# Swaps in a minibinder against a Ktedonobacteria polyketide cyclase

The target was a polyketide cyclase from Ktedonobacteria, or possibly one domain of it. The site lay across several β-strands and adjoining loops, where charged and polar side chains mixed with hydrophobic ones.

Target sequence: MTDYESSLKIQALPDQVEQFISQVDNLPKYLPTTKSAMPQQGEHVRVEGSAHGHSYDSDGYFRVDKSRHRMEWGSNGEEKYSGWLQVTPLDAGKASEVVVHLTFDPSSNLRKEFNEPTDSKDKTIQEDLDKALLSIKNICEGKGGKVESKSAK

Starting minibinder, 69 residues: MKKEEKRKMLEQKFNMMMIYFAYQIEGLEEIKEKSDNKEFFSKAIKEAKSKRSKMVRFFDSLFKLVDEQ

Computed backbone of the complex, before any changes:
Amino acid sequence: MTDYESSLKIQALPDQVEQFISQVDNLPKYLPTTKSAMPQQGEHVRVEGSAHGHSYDSDGYFRVDKSRHRMEWGSNGEEKYSGWLQVTPLDAGKASEVVVHLTFDPSSNLRKEFNEPTDSKDKTIQEDLDKALLSIKNICEGKGGKVESKSAK
Amino acid sequence: MKKEEKRKMLEQKFNMMMIYFAYQIEGLEEIKEKSDNKEFFSKAIKEAKSKRSKMVRFFDSLFKLVDEQ
Repeated sequence: MTDYESSLKIQALPDQVEQFISQVDNLPKYLPTTKSAMPQQGEHVRVEGSAHGHSYDSDGYFRVDKSRHRMEWGSNGEEKYSGWLQVTPLDAGKASEVVVHLTFDPSSNLRKEFNEPTDSKDKTIQEDLDKALLSIKNICEGKGGKVESKSAK
Repeated sequence: MKKEEKRKMLEQKFNMMMIYFAYQIEGLEEIKEKSDNKEFFSKAIKEAKSKRSKMVRFFDSLFKLVDEQ
């Protein structure tokens, strides 16, 4: 399994940040590789998008753990990945840290489809996590919008 | 202890741990900015973030054990 992580300080209240990132309809607003996310039954969501030049349309899950201020997602399809976003109060609750974590299953066909060296793929995934955090920051601070992935063009 | 009480205690410990790491990392970043030895503090920040991730995985396993009781 391969893990990726990024974190960023956001000058917005933790509850405001958590409320924004925990809505399924908001996923396309900050995830660079996601074009649409549609709630299904229970924790199921249908996610459409493109990553690194490859389109995908998959069944997944989106779960909110309010007690830990955490949003979890993952694939139920062929590409085995999972992730979480964690919101933590800073500056006596006047600011937030947001941590994003992503785990890929090594048996995923995604590596084969990219046909790329591991170091190049790692850099691209890390950049997409950084862009997701910047998108959340821009939106929650009212200073802009989504930061797009280069490969999502 | 009842399942709900165990979970609540675990939630409190988890949230305290996340706050601890957030402040520790922020403090190291502030020191690094003013330091002549930025590489030393960059390494310390990376190690703190790695330890945070390991602790989160450890807590996830504990939550699973509690939820499965």

The binder faced the site with two helices. Helix 1 ran from the target's S67 and R68 along Q86 to D91, while helix 2 met the target's E5, R68, R70, W84, E97 and V99. All structures and binding outcomes here came from computation, and none was measured. Each round changed binder residues in the best design so far, called the baseline.

## 1. E26M and R57K

The binder's E26, on helix 1, formed a salt bridge with the target's K9 and sat near the similarly charged D91. R57, on helix 2, only grazed the target's D3 and H101.

Together, E26M and R57K were expected to hurt binding and were dropped. The variant could not be placed reliably. Since R57K kept its charge, losing the bridge to K9 seemed the likelier cause, though neither swap was tested alone.

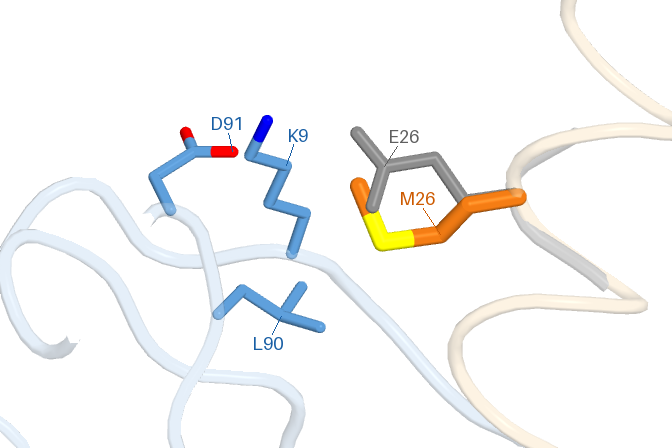
E26M overlaid on the baseline pose near target K9, L90 and D91, with the old side chain gray, the new one orange and target residues blue. Here and below, any dashes link polar atoms that lie close in one sampled model; the text counts only contacts that most of the models share.

## 2. S53A

S53A removed a helix 2 hydroxyl that hydrogen-bonded to the target's E5.

The calculation disfavored the swap, so the starting design remained the baseline. No dependable bound structure emerged, but the bond to E5 plausibly helped seat helix 2 in this design.

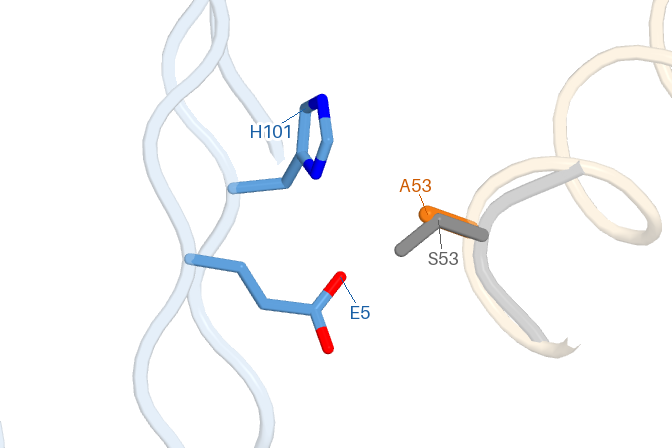
S53A overlaid on the baseline pose, with target E5 and H101.

## 3. F14Y

F14Y added a hydroxyl to a helix 1 ring that rested against the target's R68 and Q86.

This was expected to enhance affinity greatly, and the variant became the baseline. Y14 kept the ring contacts and hydrogen-bonded to Q86, while the binder's A22 gained contact with the target's T88. Tyrosine probably suited this polar patch because it supplied a hydrogen bond without giving up the ring's fit.

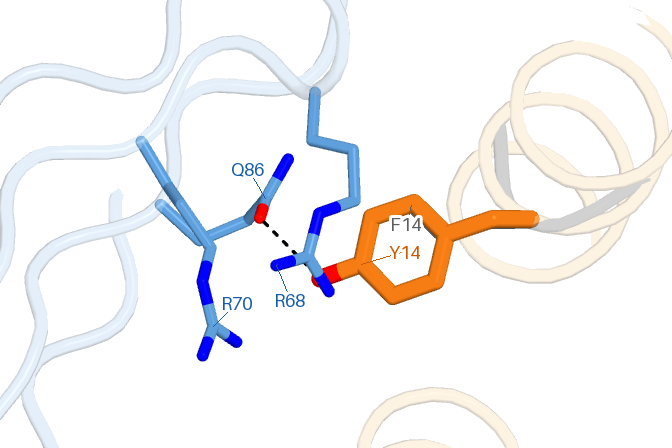
F14Y with target R68, R70 and Q86.

## 4. E11D and Y23E

Both swaps were on helix 1. E11 touched and hydrogen-bonded to the target's S67. Y23 lay against the target's L90 and hydrogen-bonded to the backbone of D91.

The pair was predicted to be beneficial and was carried forward. The shorter D11 kept the S67 contacts, E23 merely brushed L90, and the binder's K49 lost a hydrogen bond to the target's S7. These contacts did not explain the gain, and neither swap could be credited alone.

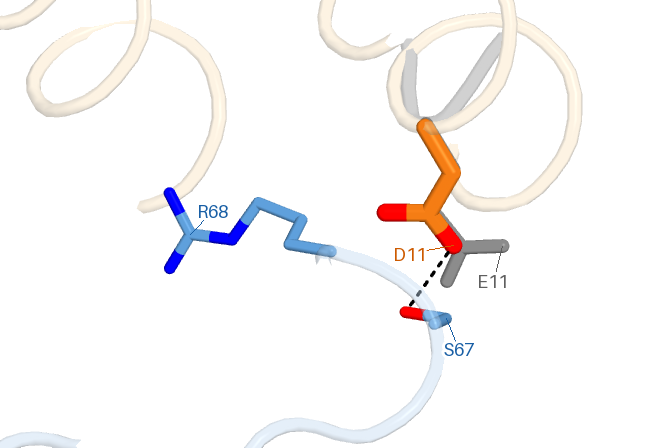
E11D beside target S67 and R68.

## 5. R7T, D11W, A22H and E23L

On helix 1, R7 formed a salt bridge with the target's D65 and sat near the positive R68, while D11 bonded to the target's S67. A22 nestled against the target's T88, L90 and E97, and E23 skimmed L90.

The set was strongly disfavored by the calculation and was discarded. It gave no trustworthy placement. Crowding at position 22 or the loss of polar contacts at 7 and 11 could have contributed.

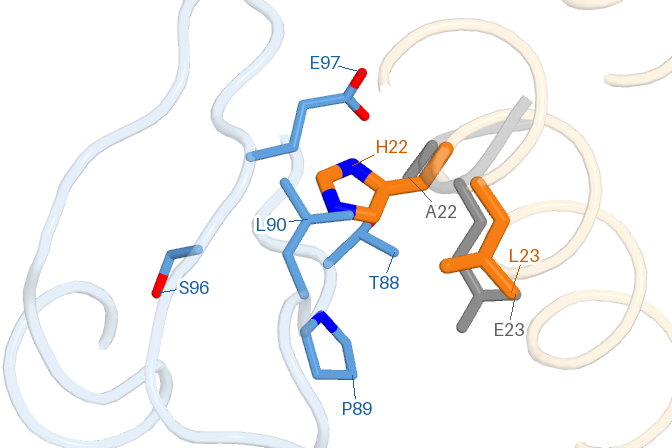
A22H and E23L overlaid on the baseline pose, with target T88, P89, L90, S96 and E97.

## 6. K13E, Y14F, N37D and S42A

Y14F removed the hydroxyl that bonded to the target's Q86. The binder's K13 (helix 1), N37 (loop) and S42 (helix 2) had no lasting contact with the target.

A large drop in affinity was expected, and the baseline stood. The binder adopted a different pose, with E13 against the target's L110, D37 bridging to its R46, and neither F14 nor A42 steadily engaged. Losing the hydroxyl may have loosened the original arrangement while the new acids encouraged another.

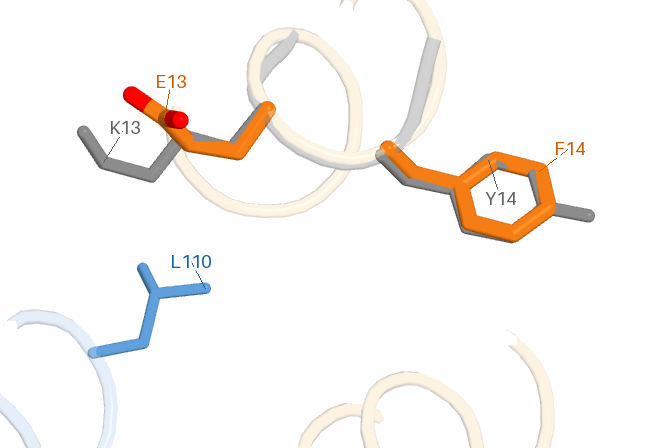
Y14F and K13E with target L110, the old binder overlaid on the new pose.

## 7. Y14R, A22L, S53E and D60N

On helix 1, Y14 met the target's R68 and Q86, and A22 its T88, L90 and E97. On helix 2, S53 bonded to the target's E5, and D60 formed salt bridges with its R68 and R70.

Predicted to be highly deleterious, these swaps were not kept. The binding mode was uncertain, but charge offered a possible explanation: the set put an arginine near R68, put an acid near E5 and neutralized D60. Leucine may also have been too large at 22.

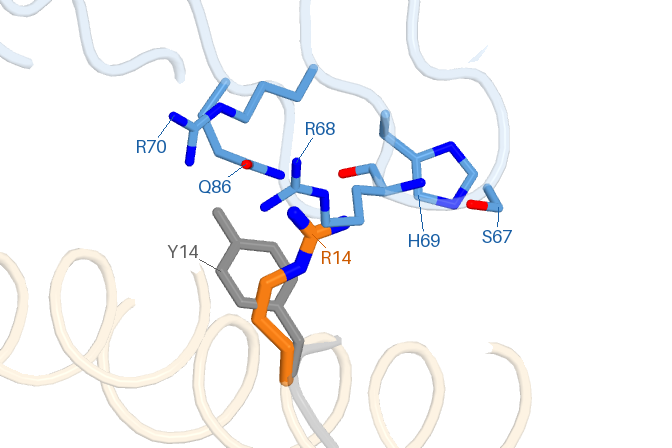
Y14R overlaid on the baseline pose, with target S67, R68, H69, R70 and Q86.

## 8. M18R, A22M, R52K and V56L

On helix 1, M18 touched the target's Q86, and A22 its T88, L90 and E97. On helix 2, R52 bridged the target's E5 and E97 and lay over V99, while V56 leaned on the target's W84.

The combination was expected to hurt badly and was set aside. Without a credible bound structure, the cause remained open. Extra bulk at 22 or 56 may have pushed the helices off the strands, and lysine may have spanned the acids less well than arginine.

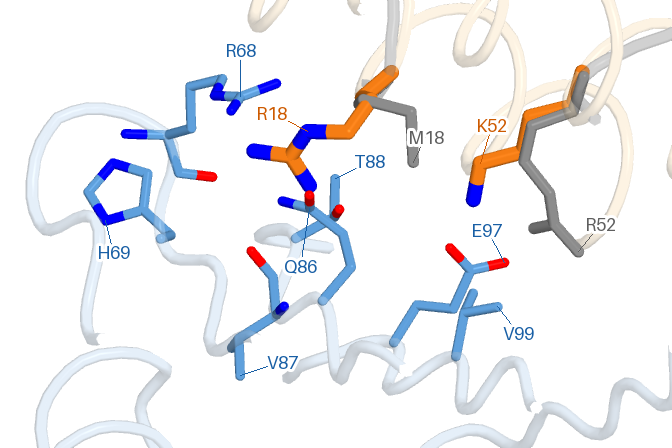
M18R and R52K overlaid on the baseline pose, with target residues including Q86, T88, E97 and V99.

## 9. R52E

R52E reversed the charge of the helix 2 residue that paired with the target's E5 and E97.

The calculation strongly disfavored it, and R52 stayed. E52 lost the salt bridges and sat close to the negative E97. Attraction had most likely turned into repulsion, suggesting that this acidic patch needed a positive partner.

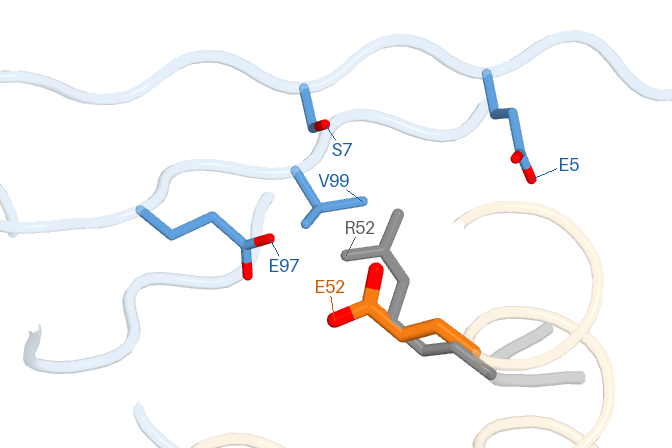
R52E with target E5, S7, E97 and V99.

## 10. A22V

A22V enlarged the small helix 1 side chain tucked against the target's T88, L90 and E97.

It was expected to reduce affinity sharply and was rejected. V22 touched the same residues, but the binder's E26 no longer pressed against the target's K9 or lay near D91. The branched side chain may have wedged this part of the helix outward, and valine also suits helices less well than alanine.

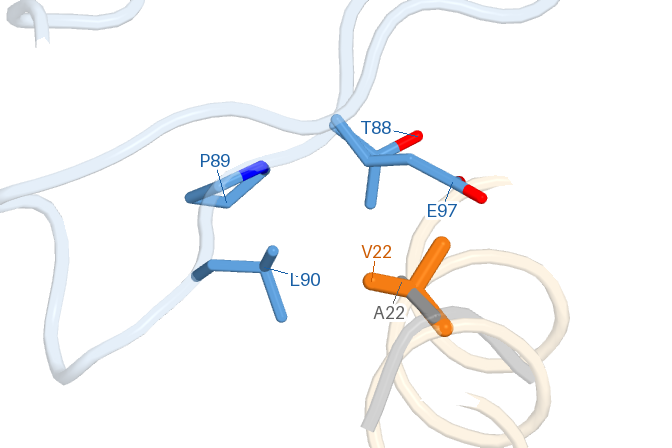
A22V with target T88, P89, L90 and E97.

## 11. Y14Q

Y14Q put a flexible amide in place of the helix 1 ring that lay on the target's R68 and Q86 and bonded to the latter.

The swap was predicted to be very deleterious, so tyrosine was retained. Q14 hydrogen-bonded to R68 but lost the ring's contacts. The binder's D11 and N15 lost their bonds to the target's S67, while its R7 gained one, and its N15 and M18 picked up the target's P89 and T88, respectively. Hydrogen bonding apparently could not replace the aromatic surface.

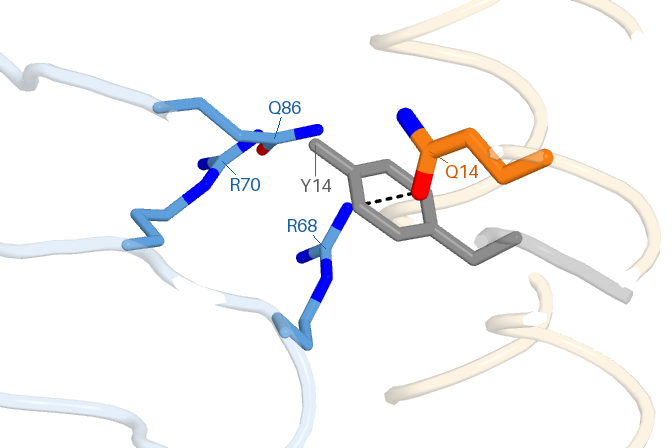
Y14Q with target R68, R70 and Q86.

## 12. Y14H, A22E, R52M and D60N

The binder's Y14 and A22 held helix 1 against the target around Q86 and T88. On helix 2, R52 paired with the target's E5 and E97, and D60 with its R68 and R70.

This set was expected to hurt greatly and went no further. No convincing complex was obtained. Neutralizing R52 and D60 presumably removed their salt bridges, while E22 would have brought bulk and negative charge next to E97.

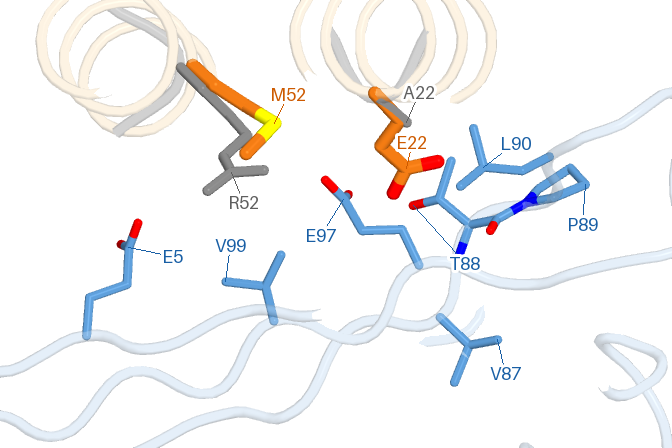
R52M and A22E overlaid on the baseline pose, with target residues including E5, T88, L90, E97 and V99.

## 13. R7Q, Y14E, I19V and E26I

Along helix 1, R7 paired with the target's D65, and Y14 met its R68 and Q86. I19 covered the target's T88 and P89, and E26 bridged to its K9 and touched L90.

The calculation disfavored the variant by a wide margin, leaving the baseline unchanged. Q7 disengaged, E14 bridged to R68 and bonded to Q86, V19 moved to L90, and I26 touched K9 without a salt bridge. The binder's M18 shifted from Q86 to T88, which A22 no longer reached. The new polar contacts seemingly did not repay the loss of the ring and the old bridges.

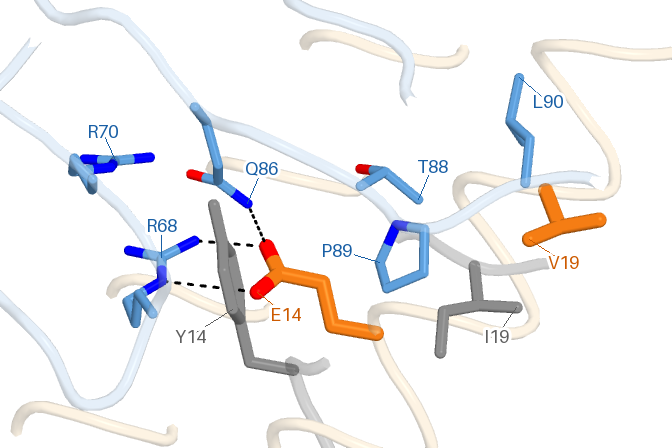
Y14E and I19V with target R68, R70, Q86, T88, P89 and L90.

## 14. Y14W and M18A

These helix 1 swaps enlarged the ring facing the target's R68 and Q86 and trimmed the nearby methionine, which also touched Q86.

Affinity was expected to fall steeply, and neither was adopted. W14 kept the ring contacts but hydrogen-bonded to the backbone of R68 instead of to Q86, while A18 scarcely reached the target's T88. Either the altered bond or the lost packing at 18 could have been responsible.

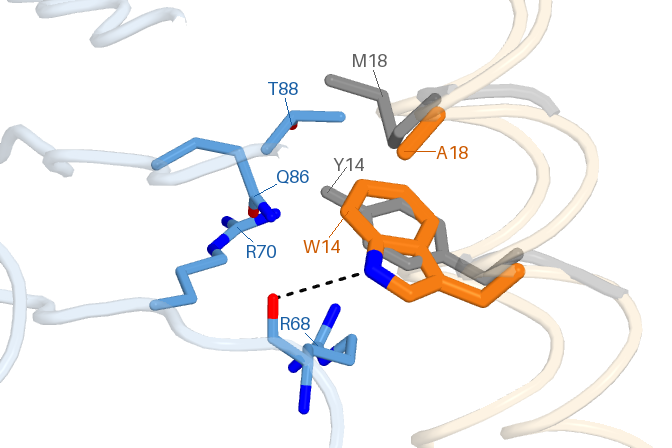
Y14W and M18A with target R68, R70, Q86 and T88.

## 15. M18R, E26D, E30K and S53A

On helix 1, M18 touched the target's Q86, E26 met its K9 and L90 near D91, and E30 had no stable partner. On helix 2, S53 bonded to the target's E5.

The set was expected to help and became the baseline. R18 lay against the target's H69, Q86 and T88, hydrogen-bonding to T88 and the backbone of V87. D26 preserved the contacts of E26, and K30 formed a salt bridge with D91, although near the positive K9. A53 hardly reached E5. The binder's R52 gained a bond to the target's S7, while N15 lost its bond to the target's S67.

The contacts of R18 and K30 plausibly outweighed any cost of S53A, which had been disfavored alone, but their contributions were not isolated. M18R had also appeared in round 8, suggesting that its companions had caused that predicted loss.

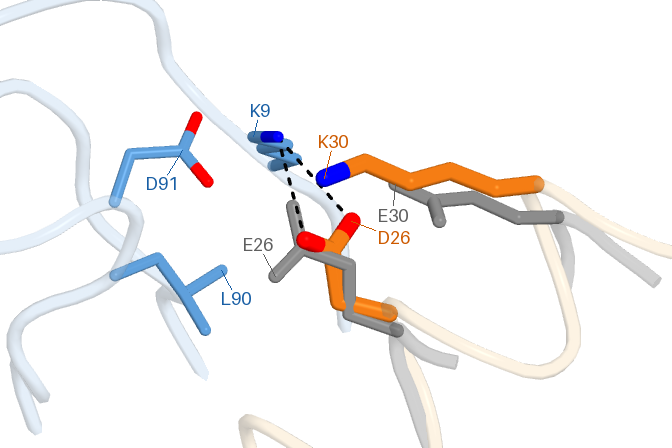
E26D and E30K with target K9, L90 and D91.

## 16. E23M

E23M put a hydrophobic side chain in place of a helix 1 acid that only brushed the target's L90.

The swap was predicted to be strongly deleterious and was dropped. The variant had no reliable placement, and so slight a contact did not explain the size of the effect.

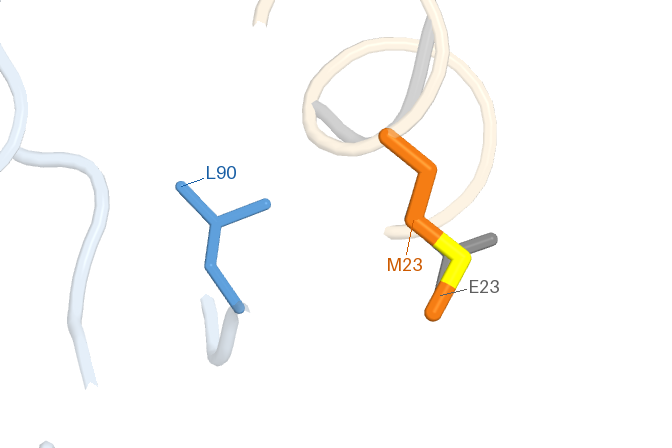
E23M overlaid on the baseline pose, with target L90.

## The best design

The round 15 design was the best overall, and the calculation strongly favored it over the start. It carried E11D, F14Y, M18R, Y23E, E26D, E30K and S53A. Its interface was predicted with confidence, and there Y14 also hydrogen-bonded to the target's R70.

Final sequence: MKKEEKRKMLDQKYNMMRIYFAEQIDGLEKIKEKSDNKEFFSKAIKEAKSKRAKMVRFFDSLFKLVDEQ

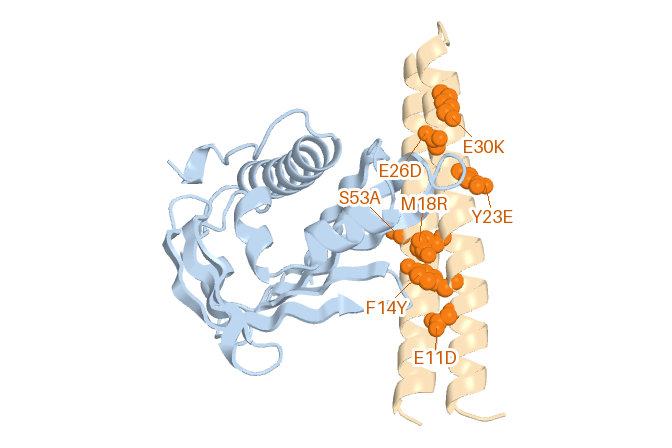
The final complex, with the target pale blue, the binder pale orange and side chains that differ from the start as orange spheres.

## What this target wanted from a binder

On helix 1, the predictions favored tyrosine at 14, with its ring against the target's R68 and Q86 and its hydroxyl available for bonding, and a small alanine at 22. With support only from combined swaps, they also favored arginine at 18 reaching the target's V87 and T88, an acid at 26 for its K9, and lysine at 30 for its D91.

On helix 2, they favored arginine at 52 between the target's E5 and E97. The best design also kept the acidic D60 facing the target's R68 and R70, and the hydrophobic I19, V56 and F63 against its P89, W84 and R68, respectively, though none of these was varied alone.

The predictions argued against giving up tyrosine at 14, adding bulk at 22 or placing an acid at 52. They also disfavored trading glutamate for methionine at 23, even though that position made little contact.